Mutating an antibody against a bacterial sulfur carrier

The target was the bacterial molybdopterin synthase sulfur carrier subunit: MRVTVHLPGLLRADADGAAHVPVEVDDDARLRGVLDALTRRYPGLDRRIRDDRGVLRRYVNVFVGEDECRGIGGLDAPVPDGADVRLLPSVAGG

The starting antibody Fv, numbered sequentially along each chain, was: VH: QVQLLQGGAGLLKPSETLSLTCAVYGGDVSKTMTSWIRQPPGKGLEWIGEINGNLELYYNPSLESRISISVDTSKNQVFLRVRFVTAADTAVYFCSGDFYDLKEGEGSLIWGQGTMVTVSS VL: DIVMTQSPLSLPVTPGEPASISCRSSQSLLGENGFLYLVWYLQKPGQAPHLLIYLASERYSGVPGRFSGSGSGTDFTLKISRVEVEDVGVYYCMQATQDPYTFGQGTKLEIK

Predicted complex (target, then binder):
Amino acid sequence: MRVTVHLPGLLRADADGAAHVPVEVDDDARLRGVLDALTRRYPGLDRRIRDDRGVLRRYVNVFVGEDECRGIGGLDAPVPDGADVRLLPSVAGG
Amino acid sequence: QVQLLQGGAGLLKPSETLSLTCAVYGGDVSKTMTSWIRQPPGKGLEWIGEINGNLELYYNPSLESRISISVDTSKNQVFLRVRFVTAADTAVYFCSGDFYDLKEGEGSLIWGQGTMVTVSS
Amino acid sequence: DIVMTQSPLSLPVTPGEPASISCRSSQSLLGENGFLYLVWYLQKPGQAPHLLIYLASERYSGVPGRFSGSGSGTDFTLKISRVEVEDVGVYYCMQATQDPYTFGQGTKLEIK
């Protein structure tokens, strides 16, 4: 399936300036799989969004469509085909 | 536009429980992190704690034994309780939230108007 | 707790002149992801604080370009290139690296 990852301006330097990154993953993939594919292409993004245990950082919001992922399973959140995944580091904290 | 409107008791006696509400309009409390911050009169700011949409709670350790933060998603409200208040708990109490505008792709940090709480000595 | 120390605590300025506020932390604010978790707020009289700068140097949306933040490790600076009357208030730095989040004492900027 194909998923589009949207990067805020703050993260675009770590993705060669890209604002939108198309990602292809298995049809049963979860959010973790989308982020793994993204960071395989742009390794510098991984430490921005996940810690060294692979856990999503507290102040990094990830939306699958309109849902913030923590309310729908975190990194195990289901991702529909053609979904928009938005990465949004919080402005309030770290 | 997101707004945070605060409510709750303003005058308390020592040992009572402070109860404050933070009502979210134009946003969704389940999709954000909501924080409580207080400011004693003429003094600086103190972080109390916060709750996210997954109901994960983070408290200032100096207050943890006396506070609780909770959310009612059906009412779109966040609550702060502070037990066993003293004059040292006299402050303006603020709620704040980091809300995302999916159309604009940007976060907005919104503060409530503040609630003055006075604990009589 | 990380202690945040601001200087000066009082800053009288003439409109049109530059201003500079220092903030020092008792520990490095550099996060594991390479971001400096230092925030600047302005609290105007009778208002809630509002965000000026996050991640030490990123200007929040709608904040005038005369505001800039810089710093590294433990030493941070907020600069106003040309102070305007509307800039009056108390400026706070805050660290967001570890719980509890802590604020500096505040710097009161006022027109002399």

All structures and binding changes here were predicted by computer, not measured.

The first design changed VL glycine 34 to lysine, at a CDR-L1 position that grazed the target's Arg47 and Arg48. Predicted binding stayed about the same. The lysine only brushed Arg48, apparently finding nothing useful beside a like charge, and the starting sequence remained the baseline.

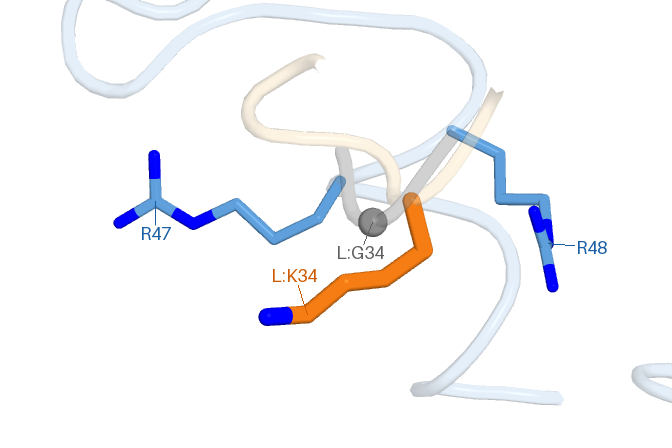
VL glycine 34 to lysine beside target Arg47 and Arg48, with the old residue in gray, the new in orange and the target's residues in blue. Here and below, any dashes link polar atoms that lie close in one sampled model; only those that persist from model to model count as bonds in the text.

Next, VH glutamate 50 and VH tyrosine 58, both in CDR-H2, went to tryptophan. Glu50 had formed a salt bridge with the target's Arg58 and a hydrogen bond with its Tyr59, while Tyr58 lay against that same arginine. This design was expected to be a weaker binder. Trp50 merely rested on the arginine and Trp58 made no lasting contact, so the lost charge pairing or the added bulk could have been responsible.

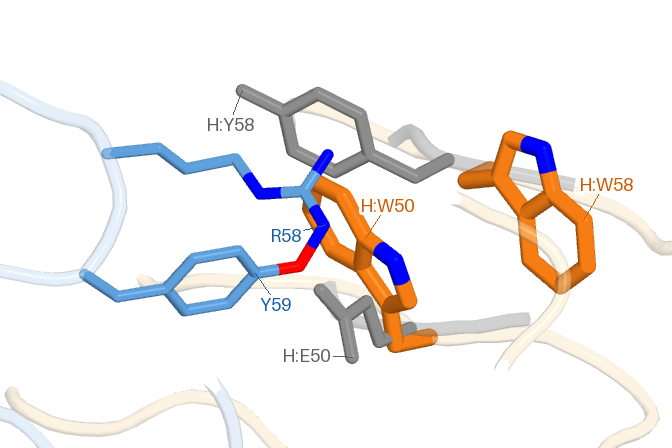
VH glutamate 50 and tyrosine 58 to tryptophan, with target Arg58 and Tyr59.

VH aspartate 98 to asparagine came with VL phenylalanine 35 to tyrosine. Asp98, in CDR-H3, had hydrogen bonded to the target's Ser90 and Val91 backbone, and Phe35 had sat against its Leu10 and Arg48. The prediction was for a stronger binder, and this became the baseline. Asn98 kept the same bonds without a charge, while Tyr35 stayed on Arg48 and bonded to the Leu10 backbone. Either a lower cost of burying position 98 or the new hydroxyl may have helped.

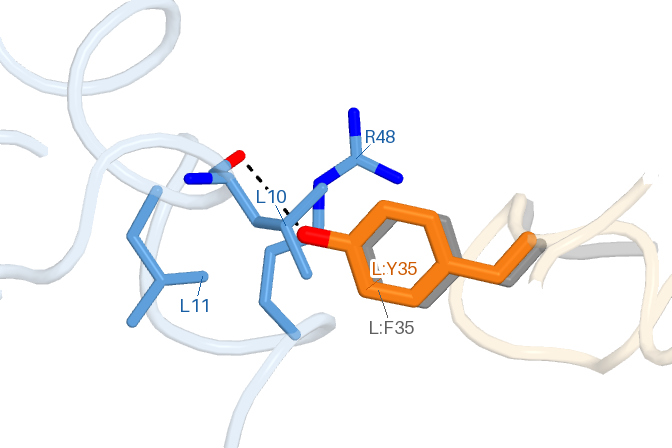
VL phenylalanine 35 to tyrosine, with target Leu10, Leu11 and Arg48.

The following design combined VH tyrosine 100 to histidine with VL tyrosine 35 to asparagine. Tyr100 had bonded to the target's Asn61 and covered Phe63 and Leu88, and Tyr35 had engaged Leu10 and Arg48. Weaker binding was expected. His100 kept the same partners, whereas Asn35 bonded to Arg48 but left Leu10. Smaller, more polar side chains probably covered these greasy spots less well.

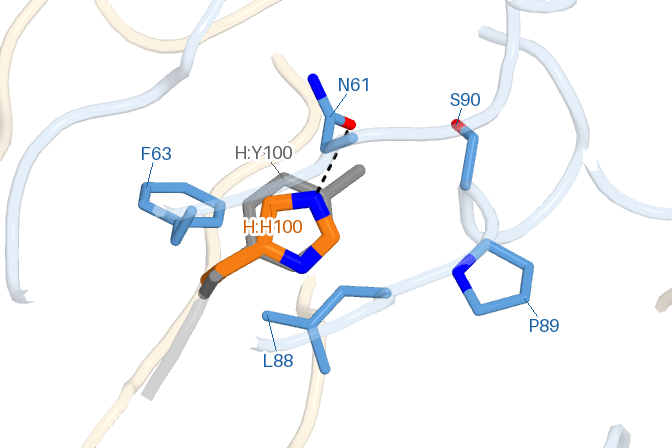
VH tyrosine 100 to histidine, with target Asn61, Phe63 and Leu88.

VH asparagine 54 to tyrosine was paired with VH glycine 105 to valine. Asn54 had leaned on the target's Arg70, and Gly105 hardly reached Pro8 and Leu88. The result was expected to be a stronger binder and took over as the baseline. Tyr54 spread across Arg70 and Gly71, hydrogen bonding to Glu68 and the Gly71 backbone, while Val105 nestled against His6, Pro8 and Leu88. Both seemed to fill unused space, though neither was tested alone.

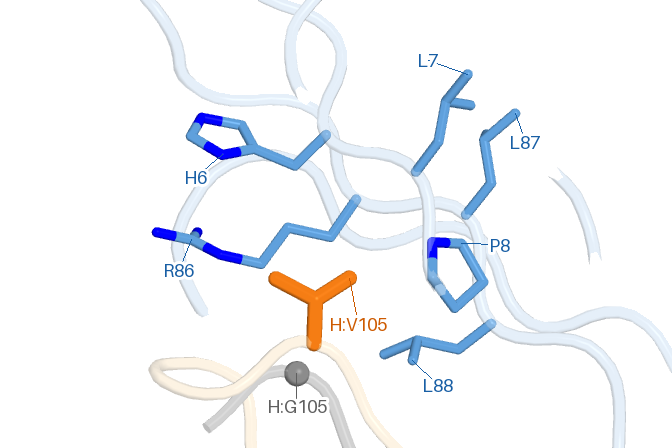
VH glycine 105 to valine, with target His6, Pro8 and Leu88.

Then came VH leucine 102 to glutamate. This CDR-H3 leucine had lain against the target's Phe63, Glu66 and Arg86, with its own backbone bonded to Arg86. The mutation gave a weaker predicted binder. Glu102 had no stable hold on the target, and Tyr100 lost Asn61 too. A carboxylate was probably unwelcome beside a phenyl ring and another glutamate, even with an arginine nearby.

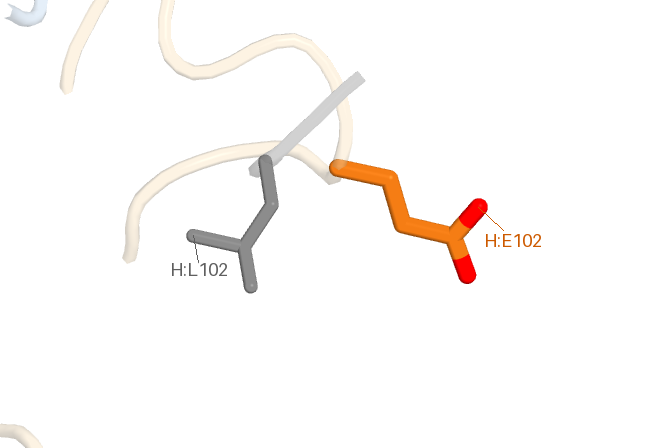
VH leucine 102 to glutamate, with the old binder laid onto the new pose and no target residue close enough to draw.

Another design took VH leucine 102 to isoleucine and VH tyrosine 58 to phenylalanine, changing the residues that met the target's Phe63 patch and Arg58, respectively. It was expected to bind more weakly. Both replacements kept their predecessors' partners, so the contacts did not explain the drop.

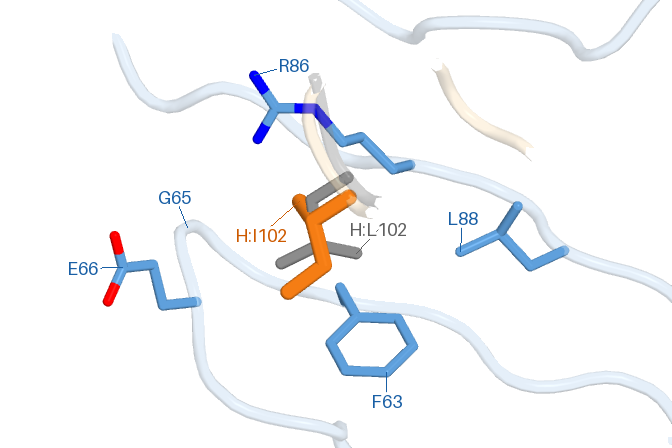
VH leucine 102 to isoleucine, with target Phe63, Glu66 and Arg86.

VH tyrosine 100 to isoleucine was tried alongside VL tyrosine 101 to phenylalanine. Besides their ring contacts, these tyrosines had hydrogen bonded to the target's Asn61 and Tyr59, respectively. The pair made for a weaker predicted binder. Ile100 still touched Phe63 and Leu88, and Phe101 still touched Tyr59, but those bonds were gone, suggesting that greasy contact alone was not enough in at least one place.

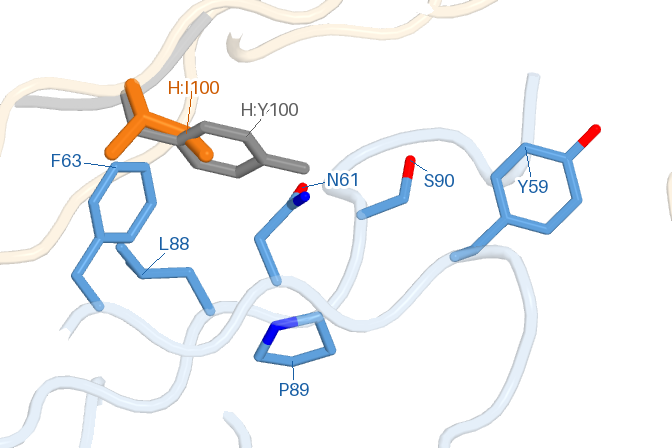
VH tyrosine 100 to isoleucine, with target Asn61, Phe63 and Leu88.

VH leucine 102 to proline again replaced the side chain resting on the target's Phe63, Glu66 and Arg86. Expected binding fell. The backbone bond to Arg86 survived, but the packing did not, probably because proline's short ring could not reach as far as leucine.

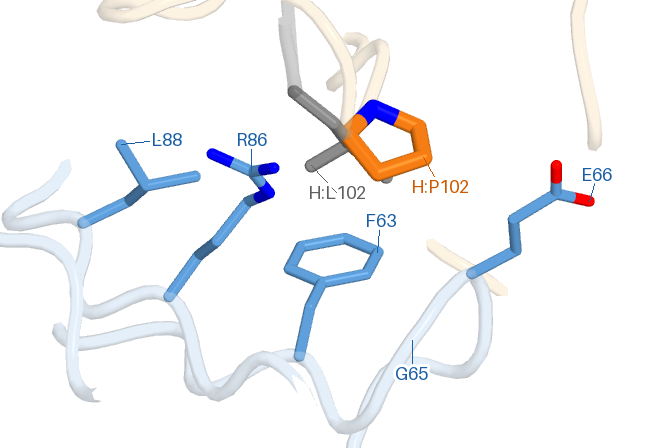
VH leucine 102 to proline, with target Phe63, Glu66 and Arg86.

In CDR-L1, VL asparagine 33 went to aspartate. The asparagine had rested on the target's Arg57 and bonded through its own backbone to Arg48. This design was expected to be a stronger binder, making it the new baseline. Asp33 kept those contacts and added a hydrogen bond to the target's Tyr59, while VL Tyr101 gained one to Arg58. A negative charge of nearly unchanged shape likely suited the surrounding arginines, although it formed no salt bridge.

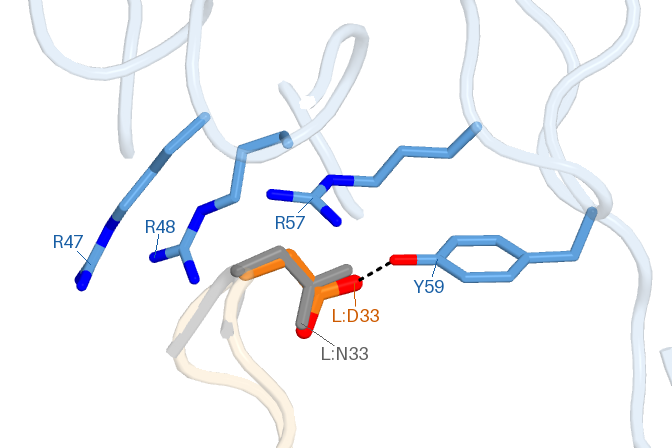
VL asparagine 33 to aspartate, with target Arg47, Arg48, Arg57 and Tyr59.

VH serine 108 to glycine accompanied VL tyrosine 35 to histidine. Ser108 had skimmed the target's Val91, and Tyr35 now lay against Leu10 and Arg48. A weaker binder was predicted. Gly108 remained marginal, and His35 bonded to Arg48 but lost Leu10, as asparagine had. That repetition hinted that Leu10 mattered, though the glycine might also have loosened CDR-H3.

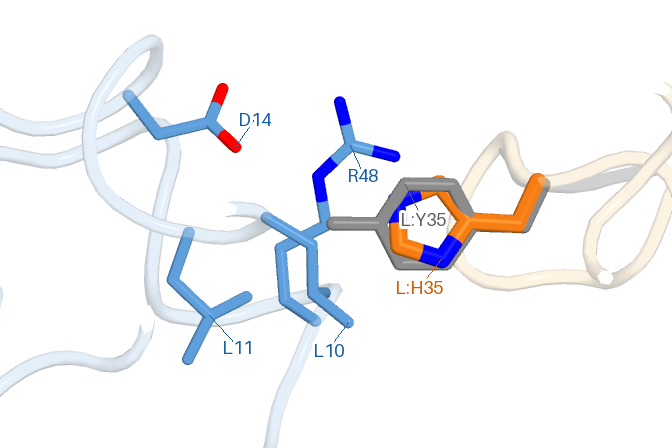
VL tyrosine 35 to histidine, with target Leu10 and Arg48.

The next mutations were VH glycine 107 to isoleucine and VL glycine 31 to aspartate. Gly107 had only brushed the target's Leu88 and Val91, and Gly31 had no regular partner. This was expected to be a far weaker binder. Yet Ile107 pressed against Leu88, Pro89 and Val91, and Asp31 just reached Arg57. The contacts offered no explanation, but either loop may have needed glycine's small size or backbone freedom.

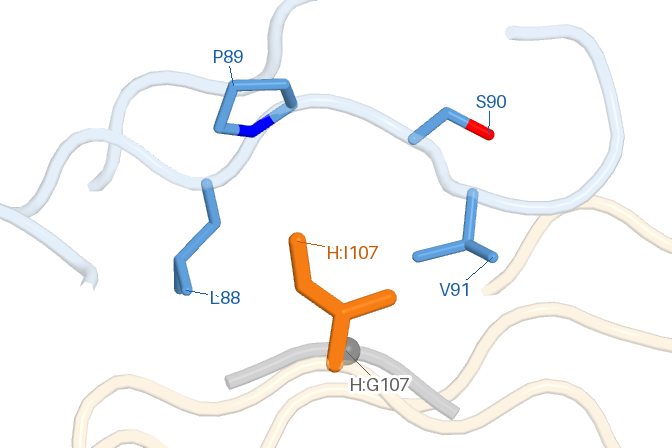
VH glycine 107 to isoleucine, with target Leu88, Pro89 and Val91.

VL leucine 36 to asparagine altered a CDR-L1 residue with no sustained target contact. The design was expected to bind about as well as the baseline, which stayed in place. Asn36 also kept clear of the target, presumably leaving the interface little changed.

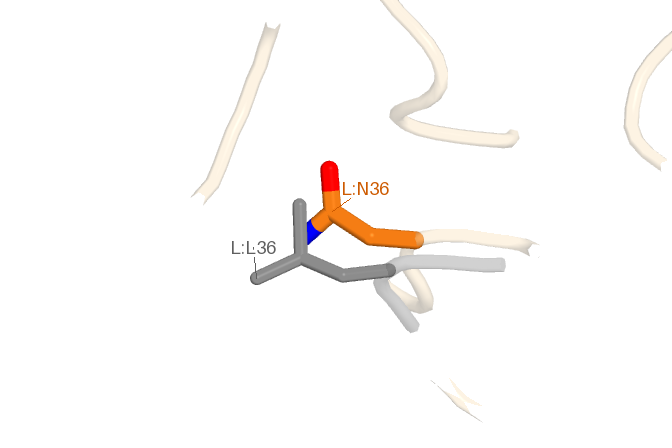
VL leucine 36 to asparagine, with no target residue close enough to draw.

VH tyrosine 54 to tryptophan went in with VL glycine 34 to aspartate. Tyr54 had contacted the target's Glu68, Arg70 and Gly71, while Gly34 sat at the fringe of Arg47 and Arg48. Predicted strength hardly moved, and neither mutation was kept. Trp54 retained the Glu68 hydrogen bond and Arg70 but lost Gly71, and Asp34 formed a salt bridge with Arg47. The effects may have cancelled, or both may have been small.

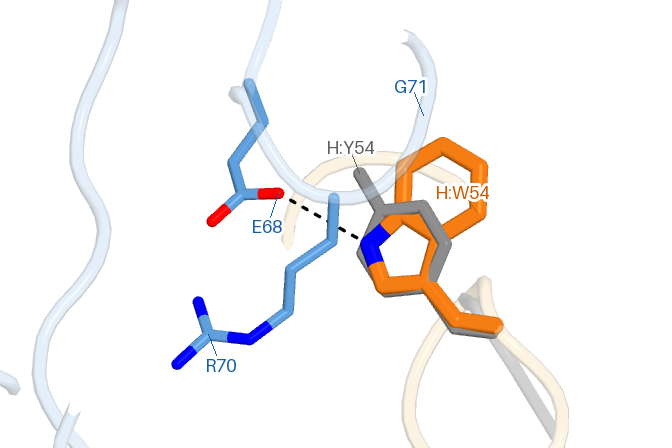
VH tyrosine 54 to tryptophan, with target Glu68, Arg70 and Gly71.

VH leucine 102 to phenylalanine, on the target's Phe63 patch, was combined with VL methionine 94 to aspartate, at a position away from the target. Together they were expected to give a weaker binder. Phe102 kept leucine's contacts and added Leu88, while Asp94 made no lasting contact. The ring may have fitted awkwardly, or the new charge may have unsettled the base of CDR-L3.

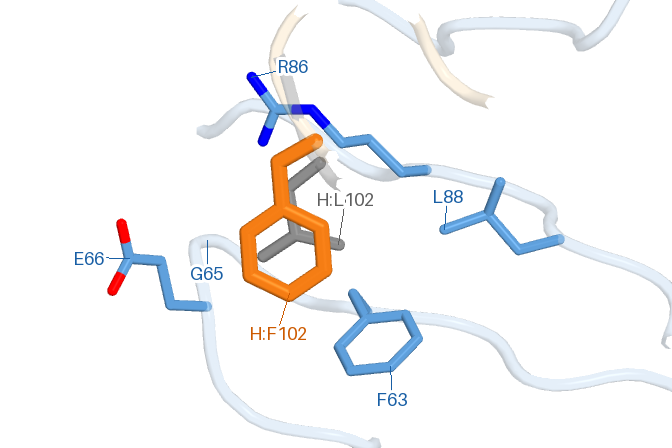
VH leucine 102 to phenylalanine, with target Phe63, Glu66, Arg86 and Leu88.

VH tyrosine 54 to isoleucine was joined by VL tyrosine 101 to aspartate. The former tyrosine had spanned the target's Glu68, Arg70 and Gly71, and the latter had bonded to Arg58. The expectation was a weaker binder. Ile54 fell out of contact and Asp101 scarcely met Tyr59. New bonds from VH Asn52 and Glu56 to the target's Asn61 and Arg70 apparently could not make up for the lost reach of the rings.

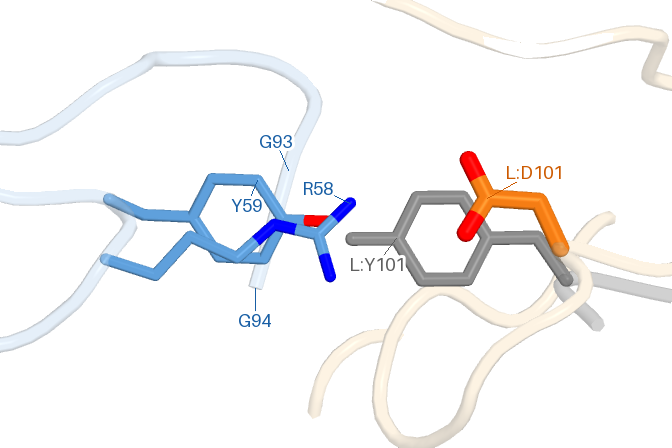
VL tyrosine 101 to aspartate, with target Arg58 and Tyr59.

The best design overall carried VH Tyr54, Asn98 and Val105 with VL Asp33 and Tyr35. It had a confidently modelled interface and was expected to be a far stronger binder than the start.

Its sequence was: VH: QVQLLQGGAGLLKPSETLSLTCAVYGGDVSKTMTSWIRQPPGKGLEWIGEINGYLELYYNPSLESRISISVDTSKNQVFLRVRFVTAADTAVYFCSGNFYDLKEVEGSLIWGQGTMVTVSS VL: DIVMTQSPLSLPVTPGEPASISCRSSQSLLGEDGYLYLVWYLQKPGQAPHLLIYLASERYSGVPGRFSGSGSGTDFTLKISRVEVEDVGVYYCMQATQDPYTFGQGTKLEIK

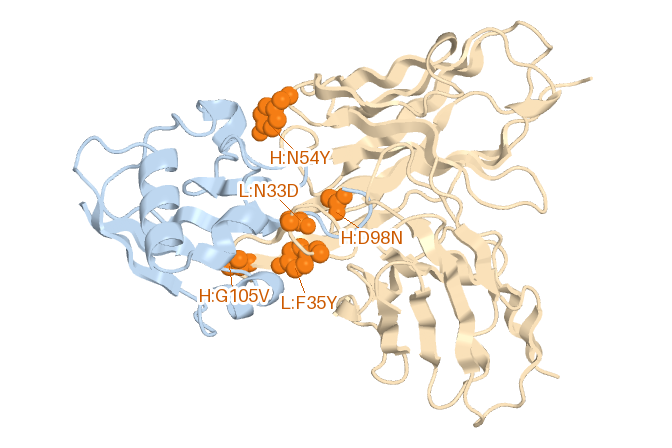
The whole final complex, with the target in pale blue, the binder in pale orange and side chains that differ from the start as orange spheres.

The predictions favored a binder that met the target's arginines with acids and its greasy patches with well-fitted side chains. VH Glu50 and VL Asp99 paired with the target's Arg58, VL Glu32 paired with Arg57, and VL Asp33 strengthened predicted binding close by. On the target's strands, around Phe63 and Leu88, the preferred set was VH Tyr100, Leu102 and Val105, with a neutral Asn98 bonding to the nearby Val91 backbone. Tyrosines, offering both a ring and a hydroxyl, were favored at VL 35 against target Leu10 and Arg48, at VH 54 against Glu68 and Arg70, and at VL 101 beside Arg58.

The predictions argued against replacing VH Leu102, most clearly with glutamate or proline. Less certainly, since these mutations came in pairs, they discouraged shrinking the interface tyrosines, crowding the target's Arg58 with tryptophans, and filling in the glycines at VH 107 and VL 31. Extra contacts alone did not guarantee a stronger predicted binder.